The target was a META domain-containing protein from Halomonas, possibly a single domain of it, and the binder was a 119-residue nanobody (VHH).

Target sequence: MLAACSSAPKDTAETPVADDAKLYGPVVGERWNLLLVGTNERLSLPETPFFRIGKDGRVSGHDGCNRFTGRVQLGDNERIAFSELASTRMACPDQESVQRVTAMLENAYRYLIDHDRLVFFGPDSRVLGGWRQAN

Starting nanobody: EVQLQESGGGLVQAGGSLRLSCAASGRTFSIIAMGWFRQAPGKEREFVAEIRWSGGRTYYADSVKGRFTISRDNAKNTVYLQMNSLKPEDTAVYYCAALKRGEIARFYWGQGTQVTVSS

Structure prediction before any mutation:
């Protein structure tokens, strides 16, 4: 009996598929700068929140105070899901506003892109907020 | 600035059909999508269907797929919801909604039209 067989059972879930399962589409690769939370609220944060989605299913950006990373999945019918968001821990004068940015991402369910605008919707189709593509 | 007027609601028996209409008037420039939401007594307003103005792509809630069809009149700012195989669970006030382009997309709402499906 080869020890390789017993040492590989966990690696059947070794889905190197991640290397070949690239994301693509209009939301991928672009830098998106926060415009509004909800339909009409601008936040005043030390930095404008932004993110970028990589082809590898990772997201990185800035929540207005700290840099963050996480994961993203895209599905049919403009389905989007962010997960595993983690940020640096620099002091932040307005953590409530930062939480609203991260909550928007965590609750995002579907998106709409219209020219240089990106809108996130929750599962109930309420508008969570909007972003503008960086030049 | 945008006004939405729904029509076509009413009482219908289960298994029947209704067709809702929603006409948009006023400042209709920059509408990018229109759609339907509904609210049953004691429940939250829920998404039903949407049609995008550019390209005409449609979206449906799972509960209505295959039974409801959203469409638009190219010559008018009007959308329709064809509701077939109606069930008592479809009983609700149906609201038309329009999504306008702007700094961020905004929803505008109609007054609602009652749909009642009797068993």
């Amino acid at each position: 009996m080869l020890a390789a067989c017993s040492s590989a059972p966990k690696d059947t879930a070794e889905t190197p598929v991640a290397d070949d399962a690239k994301l693509y589409g209009p939301v991928v690769g672009e830098r998106w700068n926060l415009l509004l939370v909800g339909t009409n609220e601008r936040l005043s944060l030390p930095e404008t929140p932004f993110f970028r989605i990589g082809k590898d299913g990772r997201v990185s950006g800035h929540d207005g105070c700290n840099r963050f990373t996480g994961r993203v999945q895209l599905g049919d019918n403009e389905r989007i899901a962010f997960s595993e968001l983690a940020s640096t821990r620099m002091a932040c004068p307005d953590q409530e506003s930062v939480q609203r940015v991260t909550a928007m991402l965590e609750n995002a369910y579907r998106y709409l892109i219209d020219h240089d605008r990106l809108v996130f919707f929750g599962p109930d189709s309420r508008v969570l907020g909007g972003w503008r593509q960086a030049n | 600035e945008v006004q939405l007027q729904e029509s076509g609601g009413g009482l219908v028996q289960a298994g029947g059909s209704l067709r809702l209409s929603c006409a948009a008037s006023g400042r209709t420039f920059s509408i990018i999508a229109m759609g339907w939401f509904r609210q049953a007594p004691g429940k939250e307003r829920e998404f039903v269907a949407e049609i995008r103005w550019s390209g005409g792509r449609t979206y449906y809630a799972d509960s209505v797929k295959g039974r409801f069809t959203i469409s638009r009149d190219n010559a008018k700012n009007t959308v329709y919801l064809q509701m077939n195989s109606l069930k008592p669970e479809d009983t609700a006030v149906y609201y038309c909604a329009a999504l306008k382009r702007g700094e961020i997309a905004r929803f505008y709402w109609g007054q609602g039209t009652q749909v009642t499906v009797s068993s």

The target site considered here combined strands and loops. The strands carried hydrophobic L35, L36, L112, V119 and F121 alongside charged R110, D114 and R117, while the loops supplied polar T39, R42, N77, E78 and S125.

Every structure and binding effect described here came from computation, not experiment. Nanobody residues are numbered sequentially, not by an antibody scheme. Each step made replacements in the working design, the best nanobody so far. Initially this was the starting sequence, which could not be placed reliably on the target.

## Step 1: R106->Y

The predicted effect of R106->Y was weaker target engagement than in the working design. An aromatic ring replaced a positive charge in CDR3, the third binding loop, but neither version had a trustworthy pose to explain the loss.

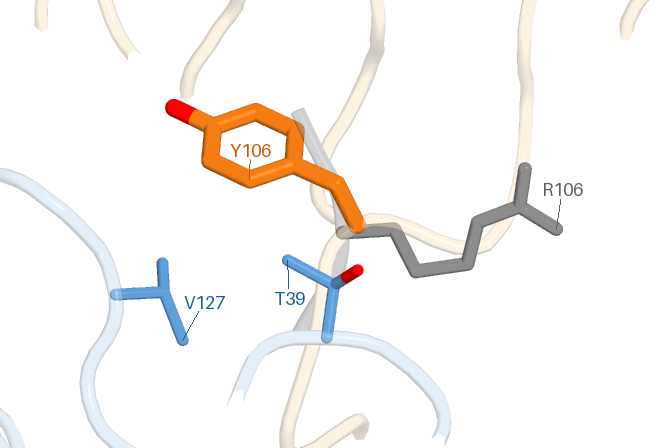
R106->Y near target T39 and V127, with the old side chain gray, the new one orange and target residues blue. These views use one predicted model apiece and draw its polar contacts as dashes; only those that persist from model to model count as bonds in the text.

## Step 2: Y59->S/I104->V

The Y59->S/I104->V variant was predicted to bind less tightly than the working design. It removed a ring from CDR2 and shortened a hydrophobic side chain in CDR3. With the binding geometry uncertain, no particular contact could be blamed.

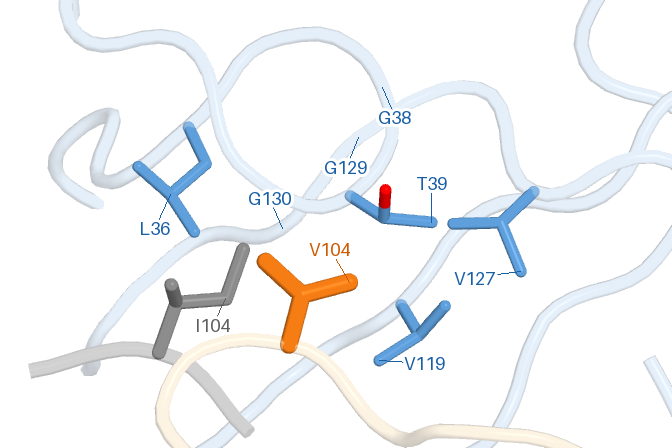
I104->V among target L36, T39, V119, V127 and G130.

## Step 3: I104->D

Following I104->D, the modelled complex was less stable. Aspartate is much costlier to bury than isoleucine, but without a dependable pose, that remained only a possible explanation.

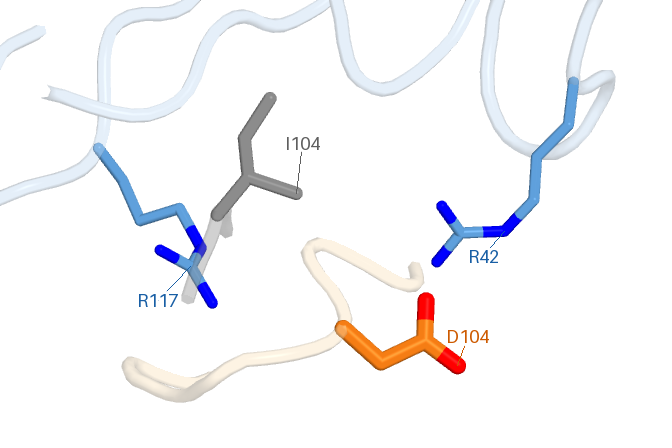
I104->D near target R42 and R117, with the old binder overlaid on the new pose.

## Step 4: E103->N/I104->D

E103->N/I104->D reduced predicted affinity. The pair moved a negative charge one position along CDR3 and removed a hydrophobic side chain. The nanobody's placement stayed unresolved.

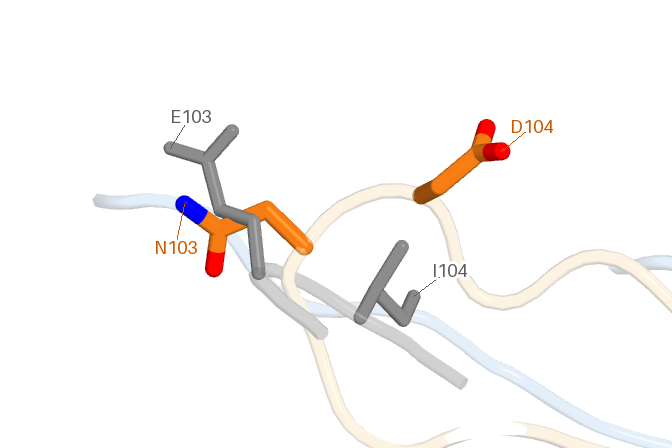
E103->N/I104->D, with the old binder overlaid on the new pose and no target residue close enough to draw.

## Step 5: R101->Y/G102->Q

With R101->Y/G102->Q, computed engagement fell below that of the working design. CDR3 lost a positive charge and a flexible glycine, though no reliable contacts showed whether either mattered.

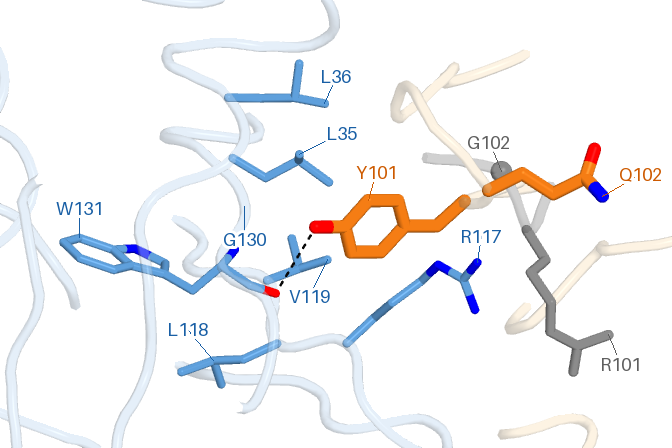
R101->Y/G102->Q near target L35, L36, R117, V119 and W131.

## Step 6: R52->I/Y59->H

The R52->I/Y59->H variant was expected to bind less tightly. In CDR2, a branched hydrocarbon replaced a charged side chain, and a smaller ring replaced tyrosine. The pose remained uncertain, and the two effects could not be separated.

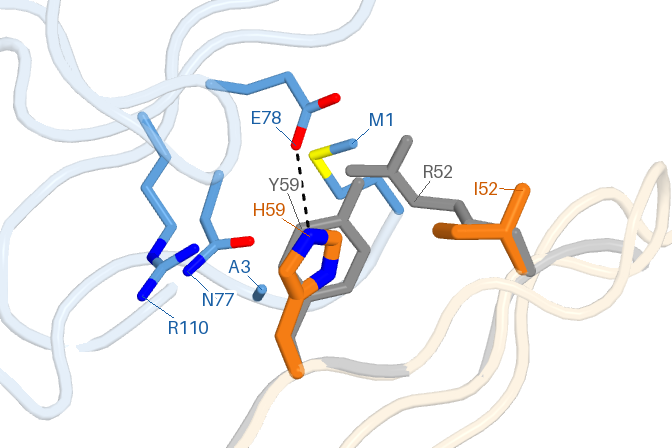
R52->I/Y59->H near target N77, E78 and R110, with the old binder overlaid on the new pose.

## Step 7: R52->G/Y59->F

After R52->G/Y59->F, the complex was computed to be less stable. The same CDR2 positions now lost an entire side chain and a hydroxyl group, respectively. No credible interface emerged to account for the result.

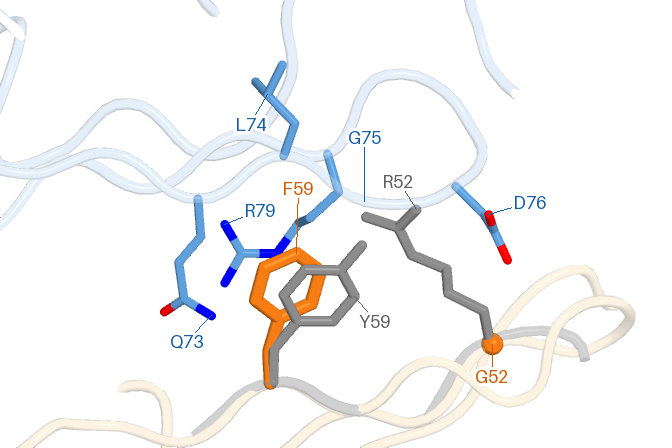
R52->G/Y59->F near target Q73, L74, D76 and R79, with the old binder overlaid on the new pose.

## Step 8: R101->K/I104->G

R101->K/I104->G lowered predicted affinity. CDR3 kept its charge but exchanged hydrophobic bulk for backbone freedom, again without a settled pose. The starting sequence remained the working design.

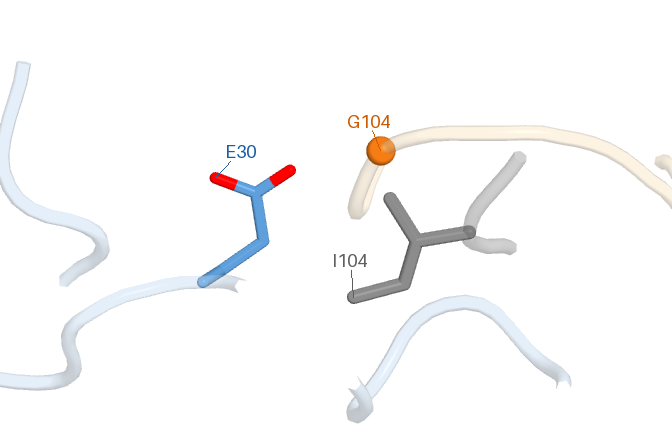
I104->G near target E30, with the old binder overlaid on the new pose.

## Step 9: Y59->H/F107->W

The predicted effect of Y59->H/F107->W was a large improvement in engagement, and the nanobody now adopted a well-defined pose. In CDR2, H59 rested against target N77 and R110. In CDR3, W107 formed a hydrogen bond to the backbone of target S125.

Tryptophan has a ring NH that phenylalanine lacks, which may have helped anchor the loop, while histidine plausibly suited its polar neighbours. Neither replacement could take sole credit, and H59 had already appeared in a losing pair in step 6. Both were carried forward.

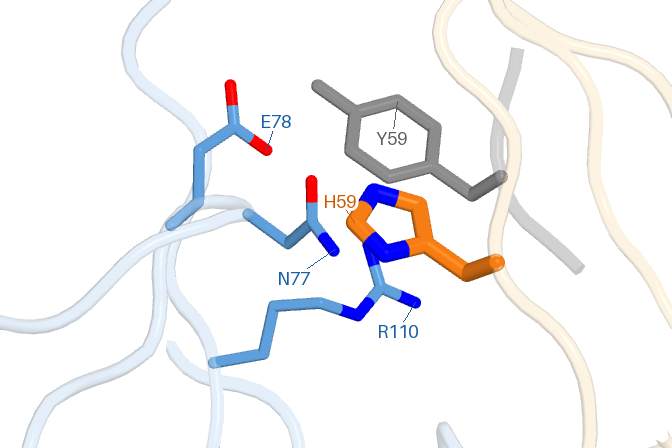
Y59->H beside target N77, E78 and R110.

## Step 10: H59->I

The H59->I variant was predicted to bind about as tightly as the working design. Isoleucine still leaned on target R110 but gave up N77, while binder W107 gained contact with target F121. These changes may have offset each other, and histidine itself seemed dispensable. The working design kept H59.

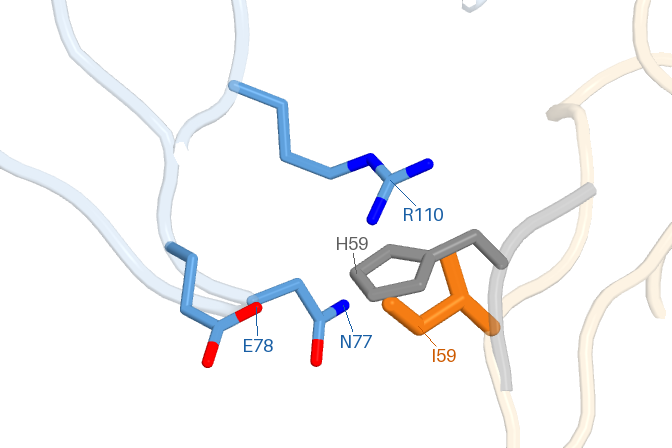
H59->I beside target N77, E78 and R110.

## Step 11: R57->K

Following R57->K, the modelled complex was about equally stable. This CDR2 arginine had formed a hydrogen bond to target N77 and a salt bridge with target E78. Lysine preserved only the salt bridge, suggesting that the positive charge mattered more than the hydrogen bond. R57 was retained.

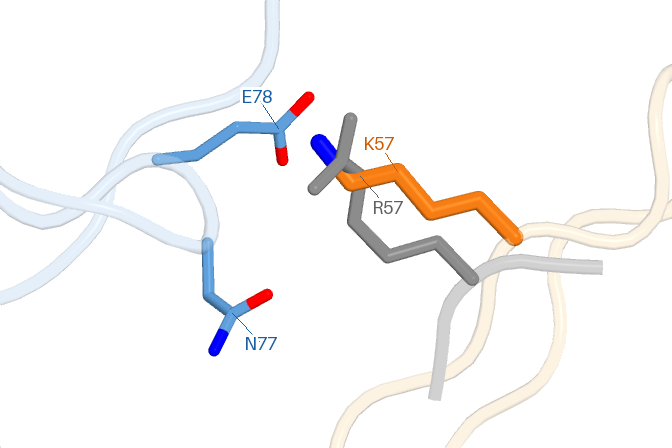
R57->K beside target N77 and E78.

## Step 12: T58->K/W107->R

T58->K/W107->R sharply reduced predicted affinity, and the pose became unreliable. T58 in CDR2 had made no consistent target contact, whereas W107 had bonded to the backbone of target S125. Arginine can also donate hydrogen bonds, but it lacks tryptophan's broad aromatic face, and extra positive charge may have been unwelcome near target R110. Either replacement could have been responsible, and neither was kept.

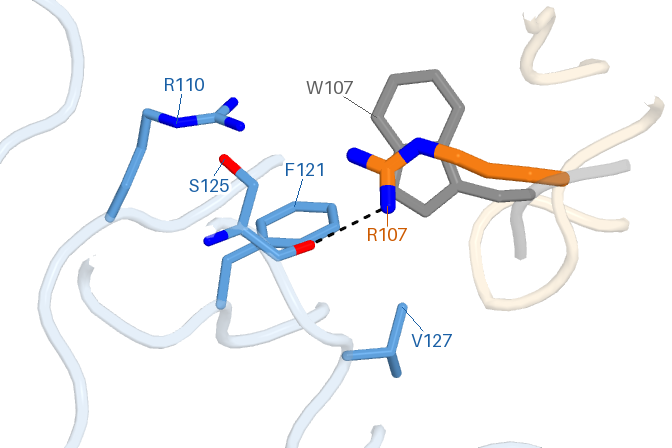
W107->R near target R110, F121, S125 and V127.

## Step 13: I32->F/R106->K

With I32->F/R106->K, computed engagement fell far below that of the working design, and no clear pose survived. I32 in CDR1 had nestled against target L112, and R106 against target T39. Phenylalanine might have been too bulky beside that leucine, although the lysine could not be excluded as a cause. The pair was discarded.

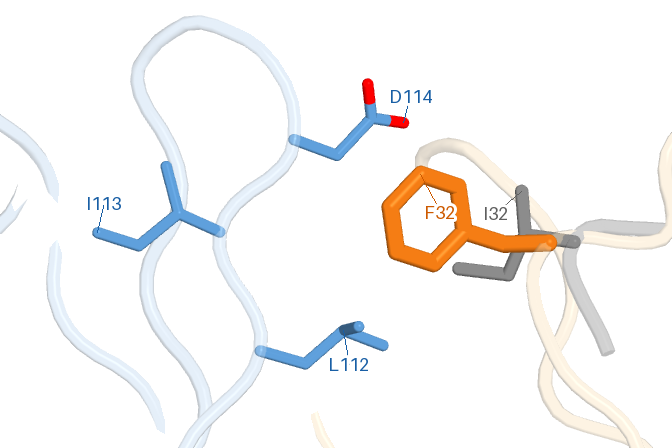
I32->F beside target L112, I113 and D114.

## Step 14: R101->G/W107->Y

The R101->G/W107->Y variant was predicted to bind far less tightly and could no longer be placed with confidence. R101 had lain against target D114 and formed a salt bridge with it, which glycine cannot do. Tyrosine positions its hydrogen-bond donor differently from tryptophan and may have missed the backbone of target S125. Their separate costs were unknown, and the working design stood.

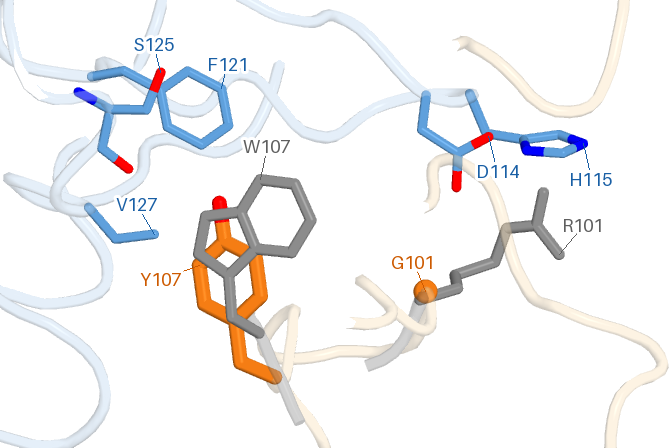
R101->G/W107->Y near target D114, F121 and S125, with the variant overlaid on the earlier pose.

## Step 15: R52->E/I104->W

After R52->E/I104->W, the modelled complex was much less stable, and its geometry was uncertain. R52 had formed a salt bridge with target E78 and touched L112, despite lying near the target's positive R110. Glutamate might have relieved that repulsion, but would have faced a like charge in E78.

I104 had fitted against target L35, L36, G129 and G130, a leucine and glycine patch where tryptophan may have lacked room. Both explanations were plausible, and both replacements were dropped.

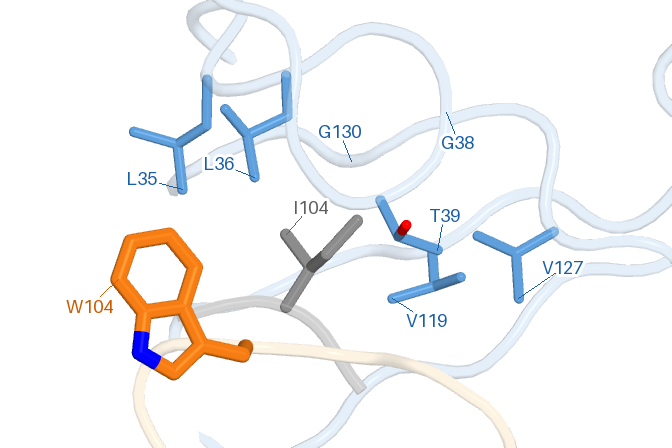
I104->W near target L35, L36, V119 and G130, with the variant overlaid on the earlier pose.

## Step 16: R106->Q

R106->Q enhanced predicted affinity and entered the working design. Like arginine, glutamine sat against target T39. Elsewhere, binder R57 gained packing against target E78, and binder framework residue F37 lost contact with target S125. A compact, neutral amide may have suited the threonine's surroundings better than a long cation. Removing the charge was not necessarily enough, since tyrosine had fared worse in step 1, albeit in a different background.

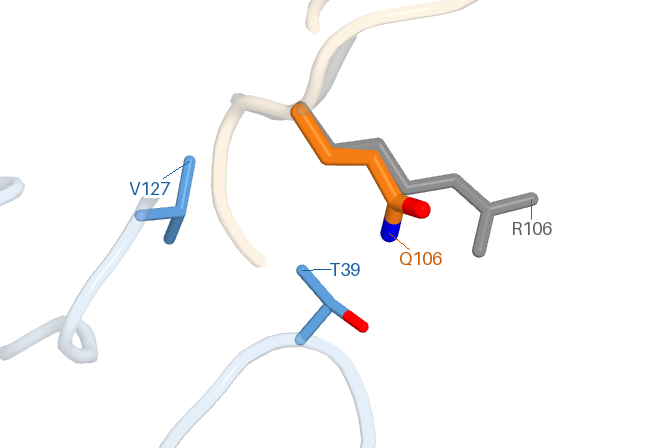
R106->Q beside target T39 and V127.

## Step 17: R52->M/R57->F

The predicted effect of R52->M/R57->F was a large loss of engagement. Both arginines had formed salt bridges with target E78, and R57 had also hydrogen-bonded to target N77. M52 only grazed target L112, F57 found no lasting partner, and binder I32 lost contact with target D114. The pair was rejected, with the likely lesson that hydrophobic bulk could not replace positive charge opposite this acidic loop residue.

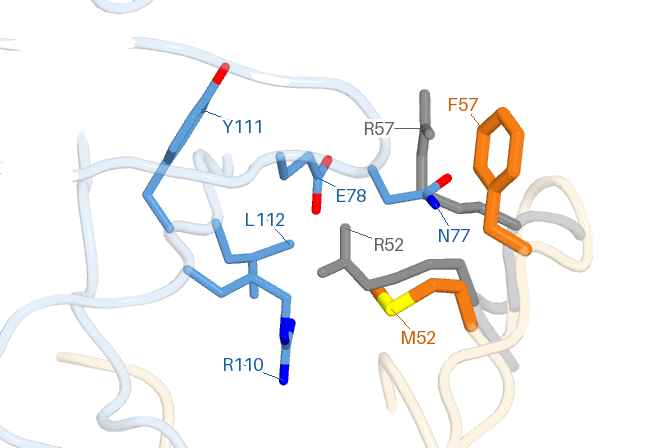
R52->M/R57->F near target N77, E78, R110 and L112.

## Step 18: G55->D/A105->P

The G55->D/A105->P variant was predicted to bind more tightly, and both replacements were kept. Position 55 in CDR2 had no persistent target contact before or after. In CDR3, A105 had only brushed target V119 and V127, whereas P105 settled against V119. Proline may have added hydrophobic contact and stiffened the loop, but its contribution was not isolated from that of D55. Binder R57 lost its hydrogen bond to target N77, consistent with the minor role suggested in step 11.

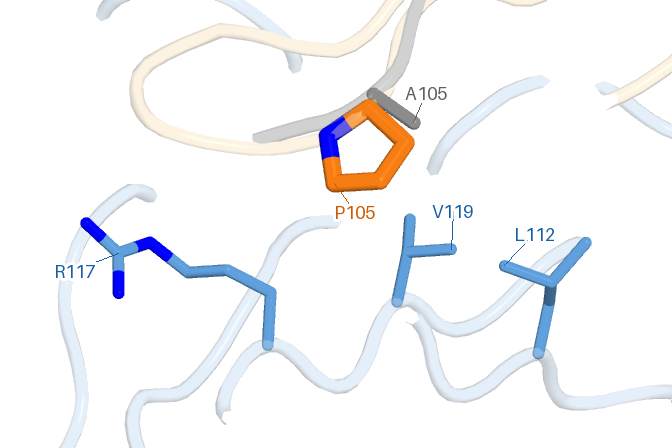
A105->P near target L112, R117 and V119.

## The resulting design

The best design came from step 18 and carried G55->D/Y59->H/A105->P/R106->Q/F107->W. It was predicted to bind far better than the start, with a confidently modelled interface.

Final nanobody: EVQLQESGGGLVQAGGSLRLSCAASGRTFSIIAMGWFRQAPGKEREFVAEIRWSDGRTHYADSVKGRFTISRDNAKNTVYLQMNSLKPEDTAVYYCAALKRGEIPQWYWGQGTQVTVSS

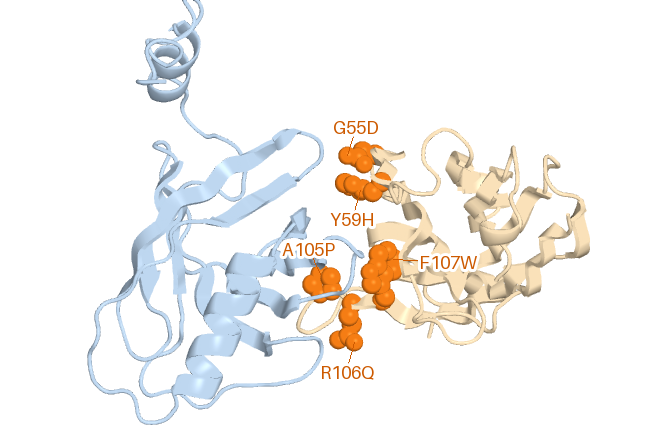
The whole final complex, with the target pale blue, the binder pale orange and side chains that differ from the start as orange spheres.

## What the predictions favored

Against the target's strands, the predictions favored hydrophobic side chains of moderate size. Binder I32 met target L112 and D114, binder L99 met target F121, and binder P105 met target V119, while binder I104 covered the target's L35, L36, G129 and G130.

Around this packing, they favored complementary charges. Binder R52 and R57 paired with target E78, and binder R101 with target D114. Binder E50 and E103 formed salt bridges with target R110 and R42, respectively, although neither was tested alone. Lysine served about as well as arginine at binder position 57, as did isoleucine for histidine at 59.

Along the target's loops, the preferred design offered hydrogen-bond partners. Binder H59 and the backbone of T58 bonded to target N77, and binder Q106 to the backbone of target T39. Binder W107 combined a bond to the backbone of target S125 with aromatic packing against target F121.

The predictions argued against removing the positive charges facing target E78 and D114, enlarging binder I32, replacing binder W107, or making binder I104 smaller, charged or much bulkier. Most of these warnings came from paired replacements, so they were provisional for any one position. Overall, the favored binder kept snug aliphatic packing and matched charges, with a neutral amide at position 106 and tryptophan at 107.